# Side-chain changes in a minibinder against an EthD domain-containing protein

A methionine, with its long, flexible, sulfur-bearing side chain, sat on a helix of the target, an EthD domain-containing protein from Alphaproteobacteria. The site around it combined helices, nonpolar strand residues and a loop.

Target sequence: MAVLTVLYPAAEGAKFDQAYYDATHIPLVKEAFTPTGLTGVQVLKGVSGGGDAPAPYVVIVNLTFRDVEALQASLAGPRAPEVMGDVPRFTDITPILQISLAS

Starting sequence of the 93-residue minibinder: SQLAKRLIAKYILYVIQMKLEIAQARGNKKKMRRKIKKIERIKKKIDKDPSNDEIEKIKKEHKKKLDHLIDIIEKAIKEDWSADKLMEEVLAQ

In silico complex, binder last:
């Protein structure tokens, strides 16, 4: 399994339209990438950090793919531009991206 | 190979992250020129990674994608593209 993690850092004044993200963006991701090996989507909504600290990320999403080849096929695929182009519709945050291998 | 899989993942992220950063420059020419310099540094990092015949093909493919982003930025600066046009052209890659 290969996982693409997308992290949206919390910041004062940053915009994140949660309703659009849940209702429109995530369904688009599933539609775009399921044919090329997306097998799971886990959206984690920030609640808190350690101690009294606020959550450092508004949203963390884990996109699980069959393997790294499926992840590559999805991100290099014909629908990736549509997914990436939708990001400004719900946020002005620059996401942090990480690819991980799960055992 | 496991090394090739790790390098593919790394290079995919270089390309996607640069597309996002270019779109977020919103047509600011100074920011766009800085992205050209960042892309050139990324290409040098790719050249330094371990290599074999399989990996050289992967390096060439992704450096070509990064070069296309430089070409788009240079054209956007020369032709004074709007933020929307820049984003459209970057994402068409």
């Amino acid at each position: 399994m290969a996982v693409l993690t997308v992290l949206y850092p919390a910041a004062e004044g940053a915009k994140f339209d949660q309703a659009y993200y849940d209702a429109t963006h995530i369904p688009l991701v599933k539609e775009a990438f399921t044919p090329t090996g997306l097998t799971g989507v886990q959206v984690l909504k920030g609640v808190s950090g350690g101690g009294d600290a606020p959550a450092p990320y508004v949203v963390i999403v884990n996109l699980t793919f069959r393997d790294v080849e499926a992840l590559q096929a999805s991100l290099a695929g014909p629908r990736a531009p549509e997914v990436m182009g939708d990001v400004p519709r719900f946020t002005d945050i620059t996401p942090i991206l990480q690819i991980s291998l799960a055992s | 190979s496991q090394l090739a899989k790790r390098l593919i993942a790394k290079y995919i992220l270089y390309v996607i992250q640069m597309k996002l950063e270019i779109a977020q420059a919103r047509g600011n020419k100074k920011k766009m020129r800085r992205k050209i310099k960042k892309i050139e540094r990324i290409k040098k990092k790719i050249d330094k990674d371990p290599s074999n015949d399989e990996i050289e093909k992967i390096k060439k493919e992704h450096k070509k994608k990064l070069d296309h982003l430089i070409d788009i930025i240079e054209k956007a600066i020369k032709e004074d593209w709007s933020a929307d046009k820049l984003m459209e052209e970057v994402l068409a890659q």

Nothing was measured at the bench: all structures and outcomes came from computation. Each variant was built on the running best, initially the starting design, and compared with it. Target residues are labelled as such, and all others belong to the binder.

## 1. Gln2→Val/Glu61→Thr

Gln2, in helix 1, had no steady contact with the target, and Glu61, in helix 3, only grazed target Gln72. Next to the running best, the Gln2→Val/Glu61→Thr variant was predicted to bind about equally well.

Neither new side chain held a contact, which may explain the result, although Gln24 and Met87 picked up interactions elsewhere. The pair was not kept.

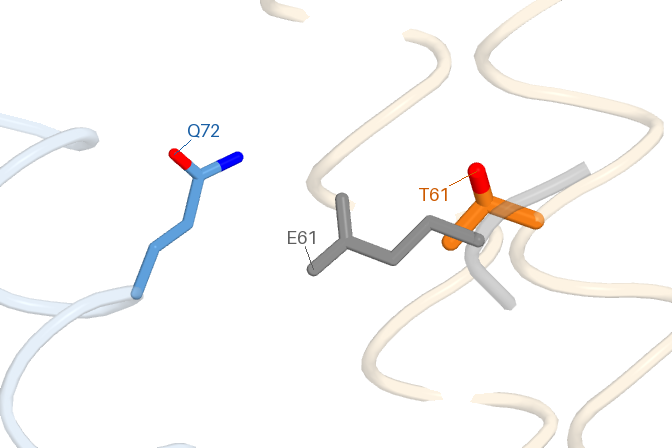
Glu61→Thr near target Gln72, with the old side chain in gray, the new one in orange and the target in blue. Only one of the repeated predictions is pictured each time, with dashes for its possible hydrogen bonds; the text follows the consensus of the predictions, so the two can differ.

## 2. Gln24→Ser/Met87→Leu

Gln24, in helix 1, rested against target Thr94, while Met87, in helix 4, brushed target Pro88. The prediction flagged Gln24→Ser/Met87→Leu as probably looser than the running best.

The variant could not be placed reliably on the target, so no contacts explained the decline, and neither mutation could be singled out. Both were dropped.

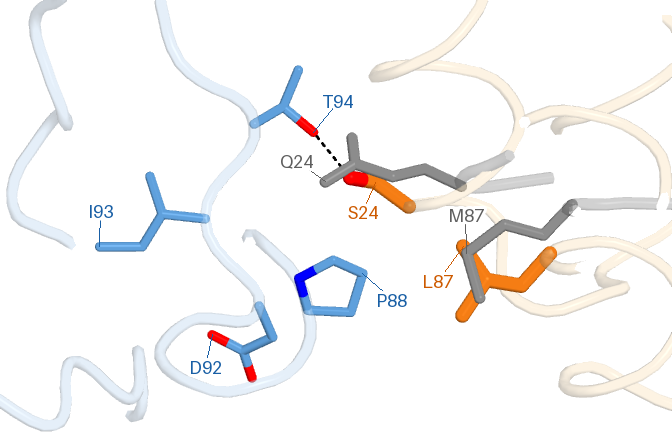
Gln24→Ser/Met87→Leu with target Pro88, Asp92, Ile93 and Thr94.

## 3. Ala23→Ile

Ala23, late in helix 1, made no lasting contact with the target. Introducing Ala23→Ile gave a large improvement in predicted binding.

Ile23 packed against target Pro88. A proline ring offers a nonpolar surface, which isoleucine could probably cover where alanine's methyl group fell short. At the other end of the helix, Lys5 traded target Val68 for a salt bridge with target Glu69 and a backbone hydrogen bond to target Gln72, while Ala9 left target Ile99. This variant became the running best.

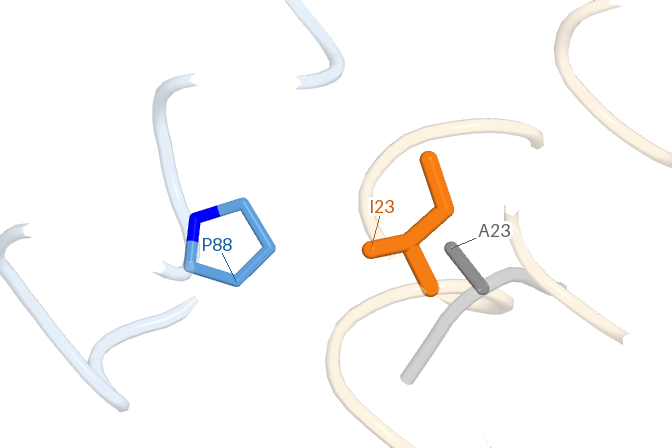
Ala23→Ile beside target Pro88.

## 4. Ile8→Lys

Ile8, in helix 1, lay against target Gln72. Relative to the running best, Ile8→Lys made the modelled interaction neither stronger nor weaker.

Lys8 met the same glutamine. Lysine carries its charge at the end of a hydrocarbon stem, which could plausibly stand in for isoleucine. The running best stayed as it was.

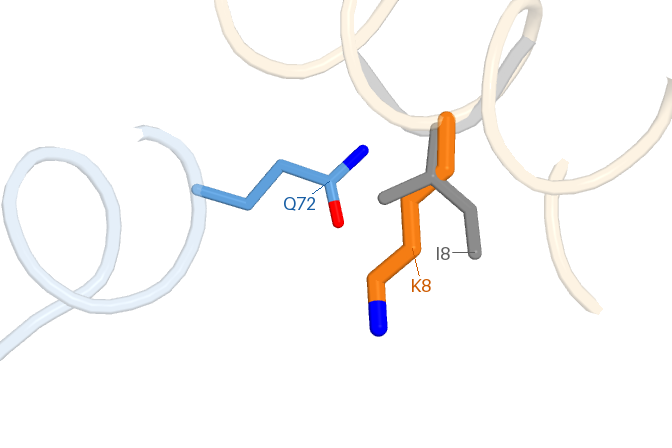
Ile8→Lys beside target Gln72.

## 5. Ile8→Lys/Ile16→Phe

Ile8 touched target Gln72, and Ile16, midway along helix 1, touched target Met84 and Leu97. The binder carrying Ile8→Lys/Ile16→Phe outperformed the running best in predicted binding.

Lys8 stayed on target Gln72, while Phe16 kept its predecessor's partners and added target Leu75. Nearby, Gln17 came against target Leu97, and Leu20 left that residue for target Val87. Since Ile8→Lys alone had been neutral, the gain probably came from the aromatic ring filling more of the nonpolar space between the target's helices and strand. Both mutations were carried forward.

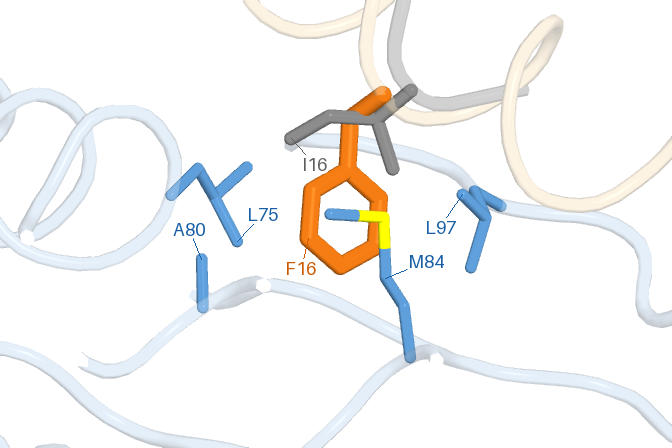
Ile16→Phe among target Leu75, Ala80, Met84 and Leu97.

## 6. Asp53→Glu

Asp53 sat in helix 3 without a steady partner on the target. Introducing Asp53→Glu into the binder left its computed affinity about the same.

Glu53 found no partner either. A slightly longer side chain of the same charge presumably mattered little away from the interface, and it was not adopted.

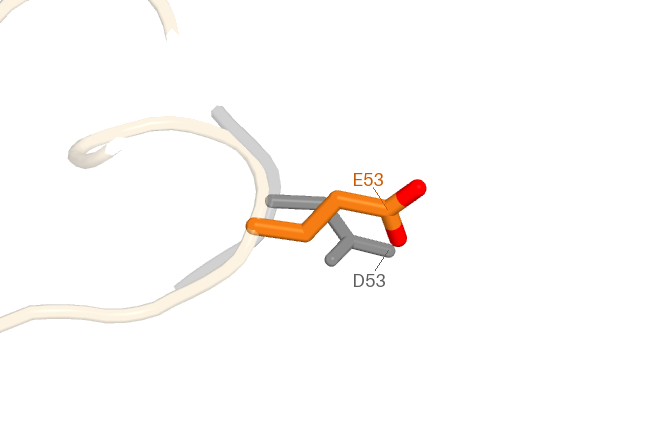
Asp53→Glu, with no target residue near enough to be drawn.

## 7. Leu20→Tyr

Leu20, in helix 1, nestled against target Met84 and Val87. Next to the running best, the Leu20→Tyr variant was predicted to bind worse.

Tyr20 kept those partners and also reached target Pro95 and Leu97, but Ile23 and Arg26 both lost their packing against target Pro88. The bulky ring may have made room for itself at its neighbors' expense. Leucine stayed.

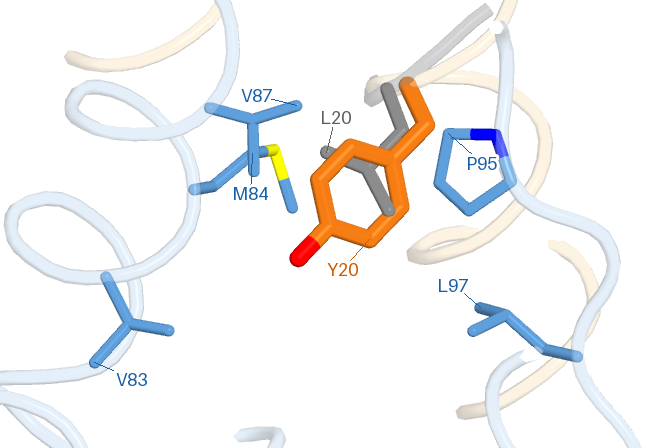
Leu20→Tyr among target Val83, Met84, Val87, Pro95 and Leu97.

## 8. Arg26→Phe

Arg26, in the loop after helix 1, lay against target Pro88 and Asp92 and hydrogen-bonded to the backbone of target Thr91. The calculation flagged Arg26→Phe as probably looser than the running best.

Phe26 held no steady contact. Gln17 also lost its hydrogen bonds to the backbone of target Pro95 and Leu97, and Gln24 left target Thr94. Phenylalanine's side chain cannot donate a hydrogen bond, so the mutation likely released a polar anchor. Arginine was retained.

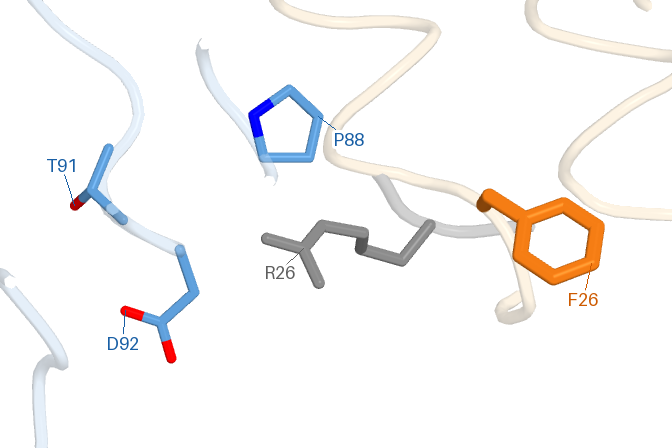
Arg26→Phe with target Pro88, Thr91 and Asp92.

## 9. Ile23→Asn

Ile23 covered target Pro88 in the running best. Introducing Ile23→Asn brought a steep decline in predicted binding.

Asn23 only skimmed target Met84, Gly85 and Pro88, and both Gln17 and Gln24 lost hydrogen bonding to the target backbone. A polar amide is costly to pull out of water and was probably a poor match for the proline ring. Isoleucine remained.

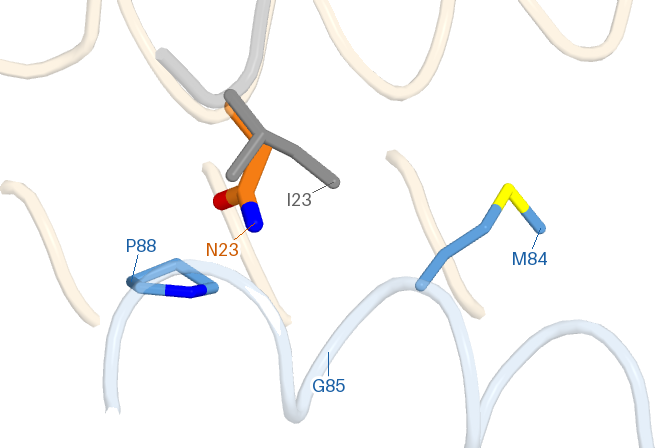
Ile23→Asn near target Met84, Gly85 and Pro88.

## 10. Ile12→Ser

Ile12, in helix 1, pressed against a target helix at Gln72, Leu75 and Ala76. Relative to the running best, Ile12→Ser made the modelled interaction stronger.

Ser12 exchanged that packing for a hydrogen bond to target Gln72, while Lys5 lost its backbone bond to the same residue. Leu13 now reached target Leu75, and Phe16 reached target Ala80. Removing a branched side chain may have let these neighbors settle more snugly. Ser12 joined the running best.

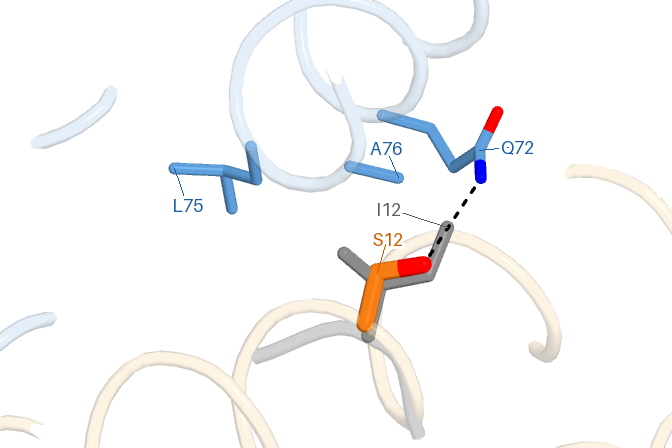
Ile12→Ser facing target Gln72, Leu75 and Ala76.

## 11. Leu20→Phe

Leu20 still sat against target Met84 and Val87. The binder carrying Leu20→Phe underperformed the running best in computed binding.

Phe20 added target Pro95 and Leu97, but Ile23 came off target Pro88, Phe16 off target Ala80 and Glu21 off target Thr94. The resemblance to tyrosine suggested that the trouble lay in the ring's bulk, with or without a hydroxyl. The mutation was discarded.

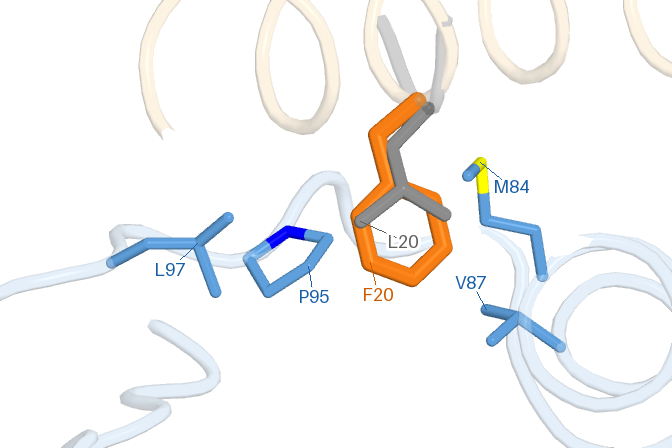
Leu20→Phe among target Met84, Val87, Pro95 and Leu97.

## 12. Arg6→Tyr

Arg6, early in helix 1, made only glancing contact with target Leu101. Introducing Arg6→Tyr kept the binder's predicted affinity roughly where it was.

Tyr6 lay against target Val68 and Leu101, and Arg26 picked up target Asp92. The contacts did not explain why this extra packing brought no benefit. The mutation was not carried forward.

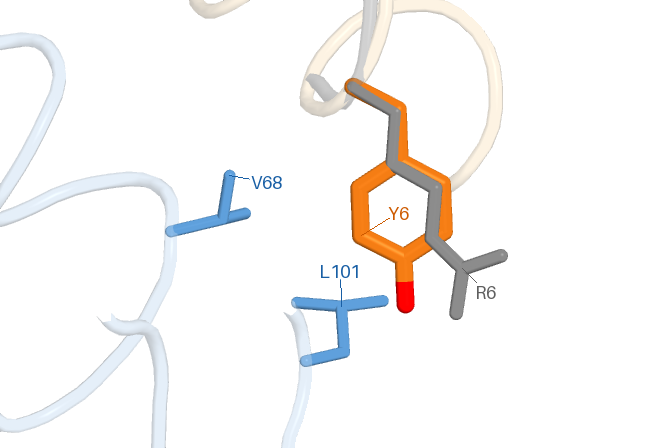
Arg6→Tyr near target Val68 and Leu101.

## 13. Ile23→Arg/Arg26→Lys

Ile23 and Arg26 both touched target Pro88, and Arg26 also hydrogen-bonded to the backbone of target Thr91. Next to the running best, the Ile23→Arg/Arg26→Lys variant was predicted to bind far worse.

Arg23 still met the proline, but Lys26 had no stable partner, and Gln24 slipped off target Thr94. A charge beside a nonpolar ring, the missing backbone bond, or both could have been responsible. Neither mutation was tried alone, and neither was kept.

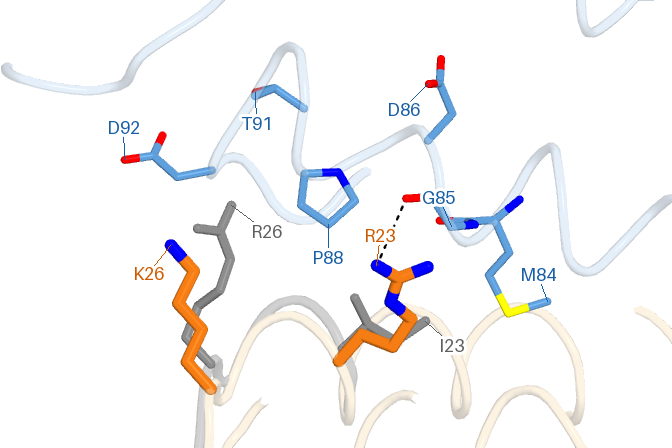
Ile23→Arg/Arg26→Lys with target Met84, Gly85, Asp86, Pro88, Thr91 and Asp92.

## 14. Lys19→Phe

Lys19, in helix 1, leaned on target Met84. The prediction marked Lys19→Phe as probably looser than the running best.

Phe19 touched the same methionine, but Leu91 in helix 4 moved from it to target Gly85, and Arg26 lost its hydrogen bond to target Thr91. A rigid ring may have crowded a spot that flexible lysine could share. Lysine was left in place.

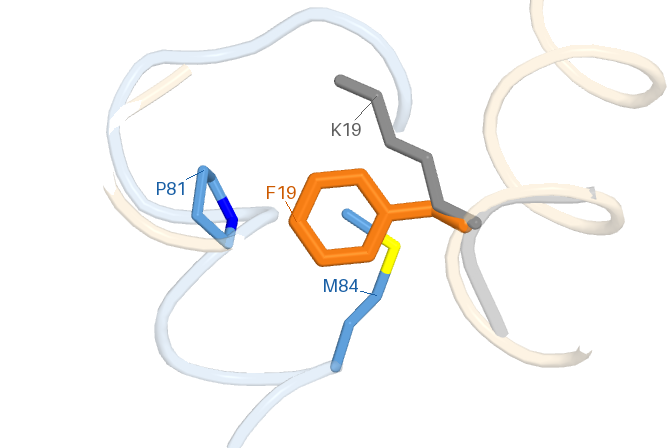
Lys19→Phe beside target Pro81 and Met84.

## 15. Ser12→Ala

Ser12 formed a hydrogen bond with target Gln72. Introducing Ser12→Ala produced no appreciable shift in computed binding.

Ala12 lacked the hydroxyl and merely brushed target Gln72 and Leu75. That made it a useful control: serine's advantage over isoleucine probably owed more to small size than to the hydrogen bond. The running best kept serine.

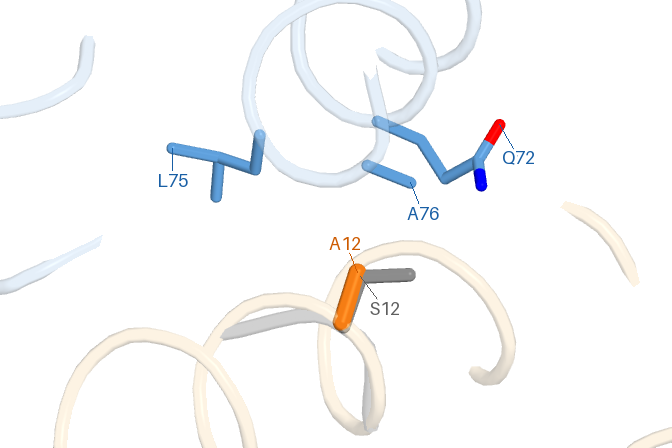
Ser12→Ala facing target Gln72, Leu75 and Ala76.

## 16. Ser12→Leu/Leu13→Tyr

Ser12 hydrogen-bonded to target Gln72, while its helix neighbor Leu13 fitted against target Leu75, Leu97 and Ile99. Relative to the running best, Ser12→Leu/Leu13→Tyr made the predicted interaction much weaker.

Leu12 contacted target Gln72, Leu75 and Ala76. Tyr13 lost target Leu75, kept its other partners and hydrogen-bonded to the backbone of target Leu97. Elsewhere, Lys5, Lys8 and Phe16 each lost some packing. The added bulk may have wedged the helix outward, though the mutations' shares could not be separated. Both were rejected.

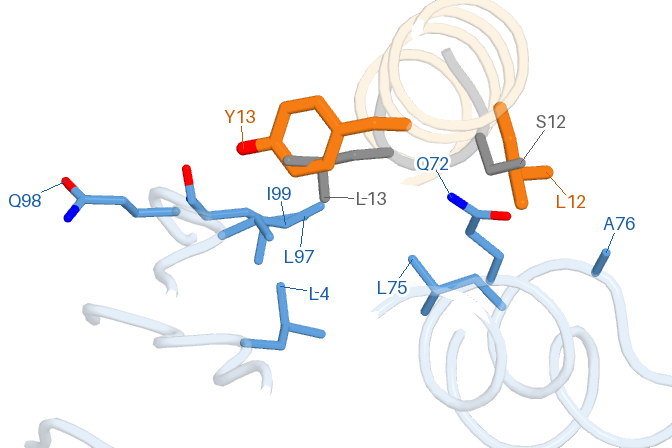
Ser12→Leu/Leu13→Tyr with target residues including Gln72, Leu75, Ala76, Leu97 and Ile99.

## 17. Leu20→Arg

Leu20 occupied the nonpolar patch formed by target Met84 and Val87. Introducing Leu20→Arg into the binder sharply lowered its predicted affinity.

Arg20 lay against target Val87 and Pro95, leaving the methionine. Phe16 lost target Leu97, Ile23 lost target Pro88, and Gln24 traded a hydrogen bond to target Thr91 for one to target Thr94. A long, charged side chain was probably hard to accommodate in such oily surroundings. Leucine was kept.

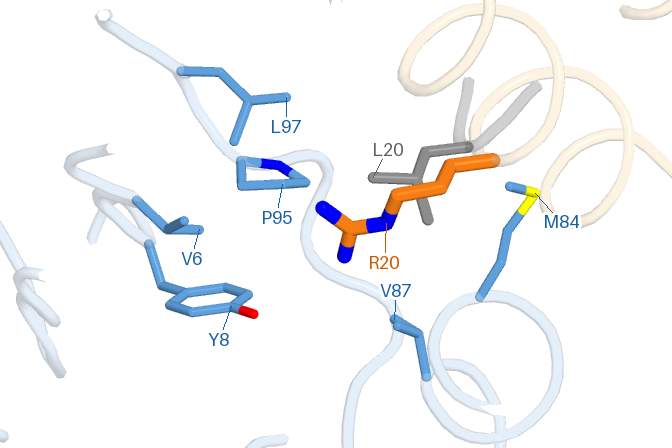
Leu20→Arg among target Val6, Tyr8, Met84, Val87, Pro95 and Leu97.

## The overall best and what this target wants

The best design was variant 10, carrying Ile8→Lys/Ile12→Ser/Ile16→Phe/Ala23→Ile. It was predicted to bind far better than the start, and its interface was modelled with confidence.

Final sequence: SQLAKRLKAKYSLYVFQMKLEIIQARGNKKKMRRKIKKIERIKKKIDKDPSNDEIEKIKKEHKKKLDHLIDIIEKAIKEDWSADKLMEEVLAQ

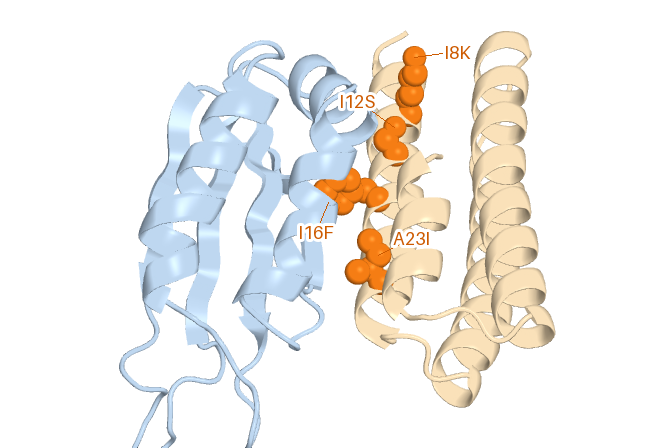
The whole final complex, with the target in pale blue, the binder in pale orange and the side chains that differ from the start as orange spheres.

The predictions favored a nonpolar stripe along binder helix 1, with each side chain sized to its place. Position 23 suited isoleucine against target Pro88, and position 16 suited phenylalanine among target Leu75, Ala80, Met84 and Leu97. Position 20 did best with leucine on target Met84 and Val87, and position 12 with a small residue, serine or alanine. Leu13 extended the stripe to target Leu75, Leu97 and Ile99, while Lys19 and Leu91 helped cover target Met84.

Polar contacts bordered this stripe. Arg26 hydrogen-bonded to the backbone of target Thr91, and both variants that replaced it fared worse. Gln17 and Gln24 also bonded to the target backbone, and Lys5 paired with target Glu69, although their individual contributions were not isolated.

The predictions disfavored aromatic rings or arginine at binder position 20, alanine or asparagine at 23, phenylalanine at 19 or 26, and added bulk at 12 and 13 together. Above all, they favored side chains that filled their own space while leaving the contacts around target Pro88 and the adjoining loop intact.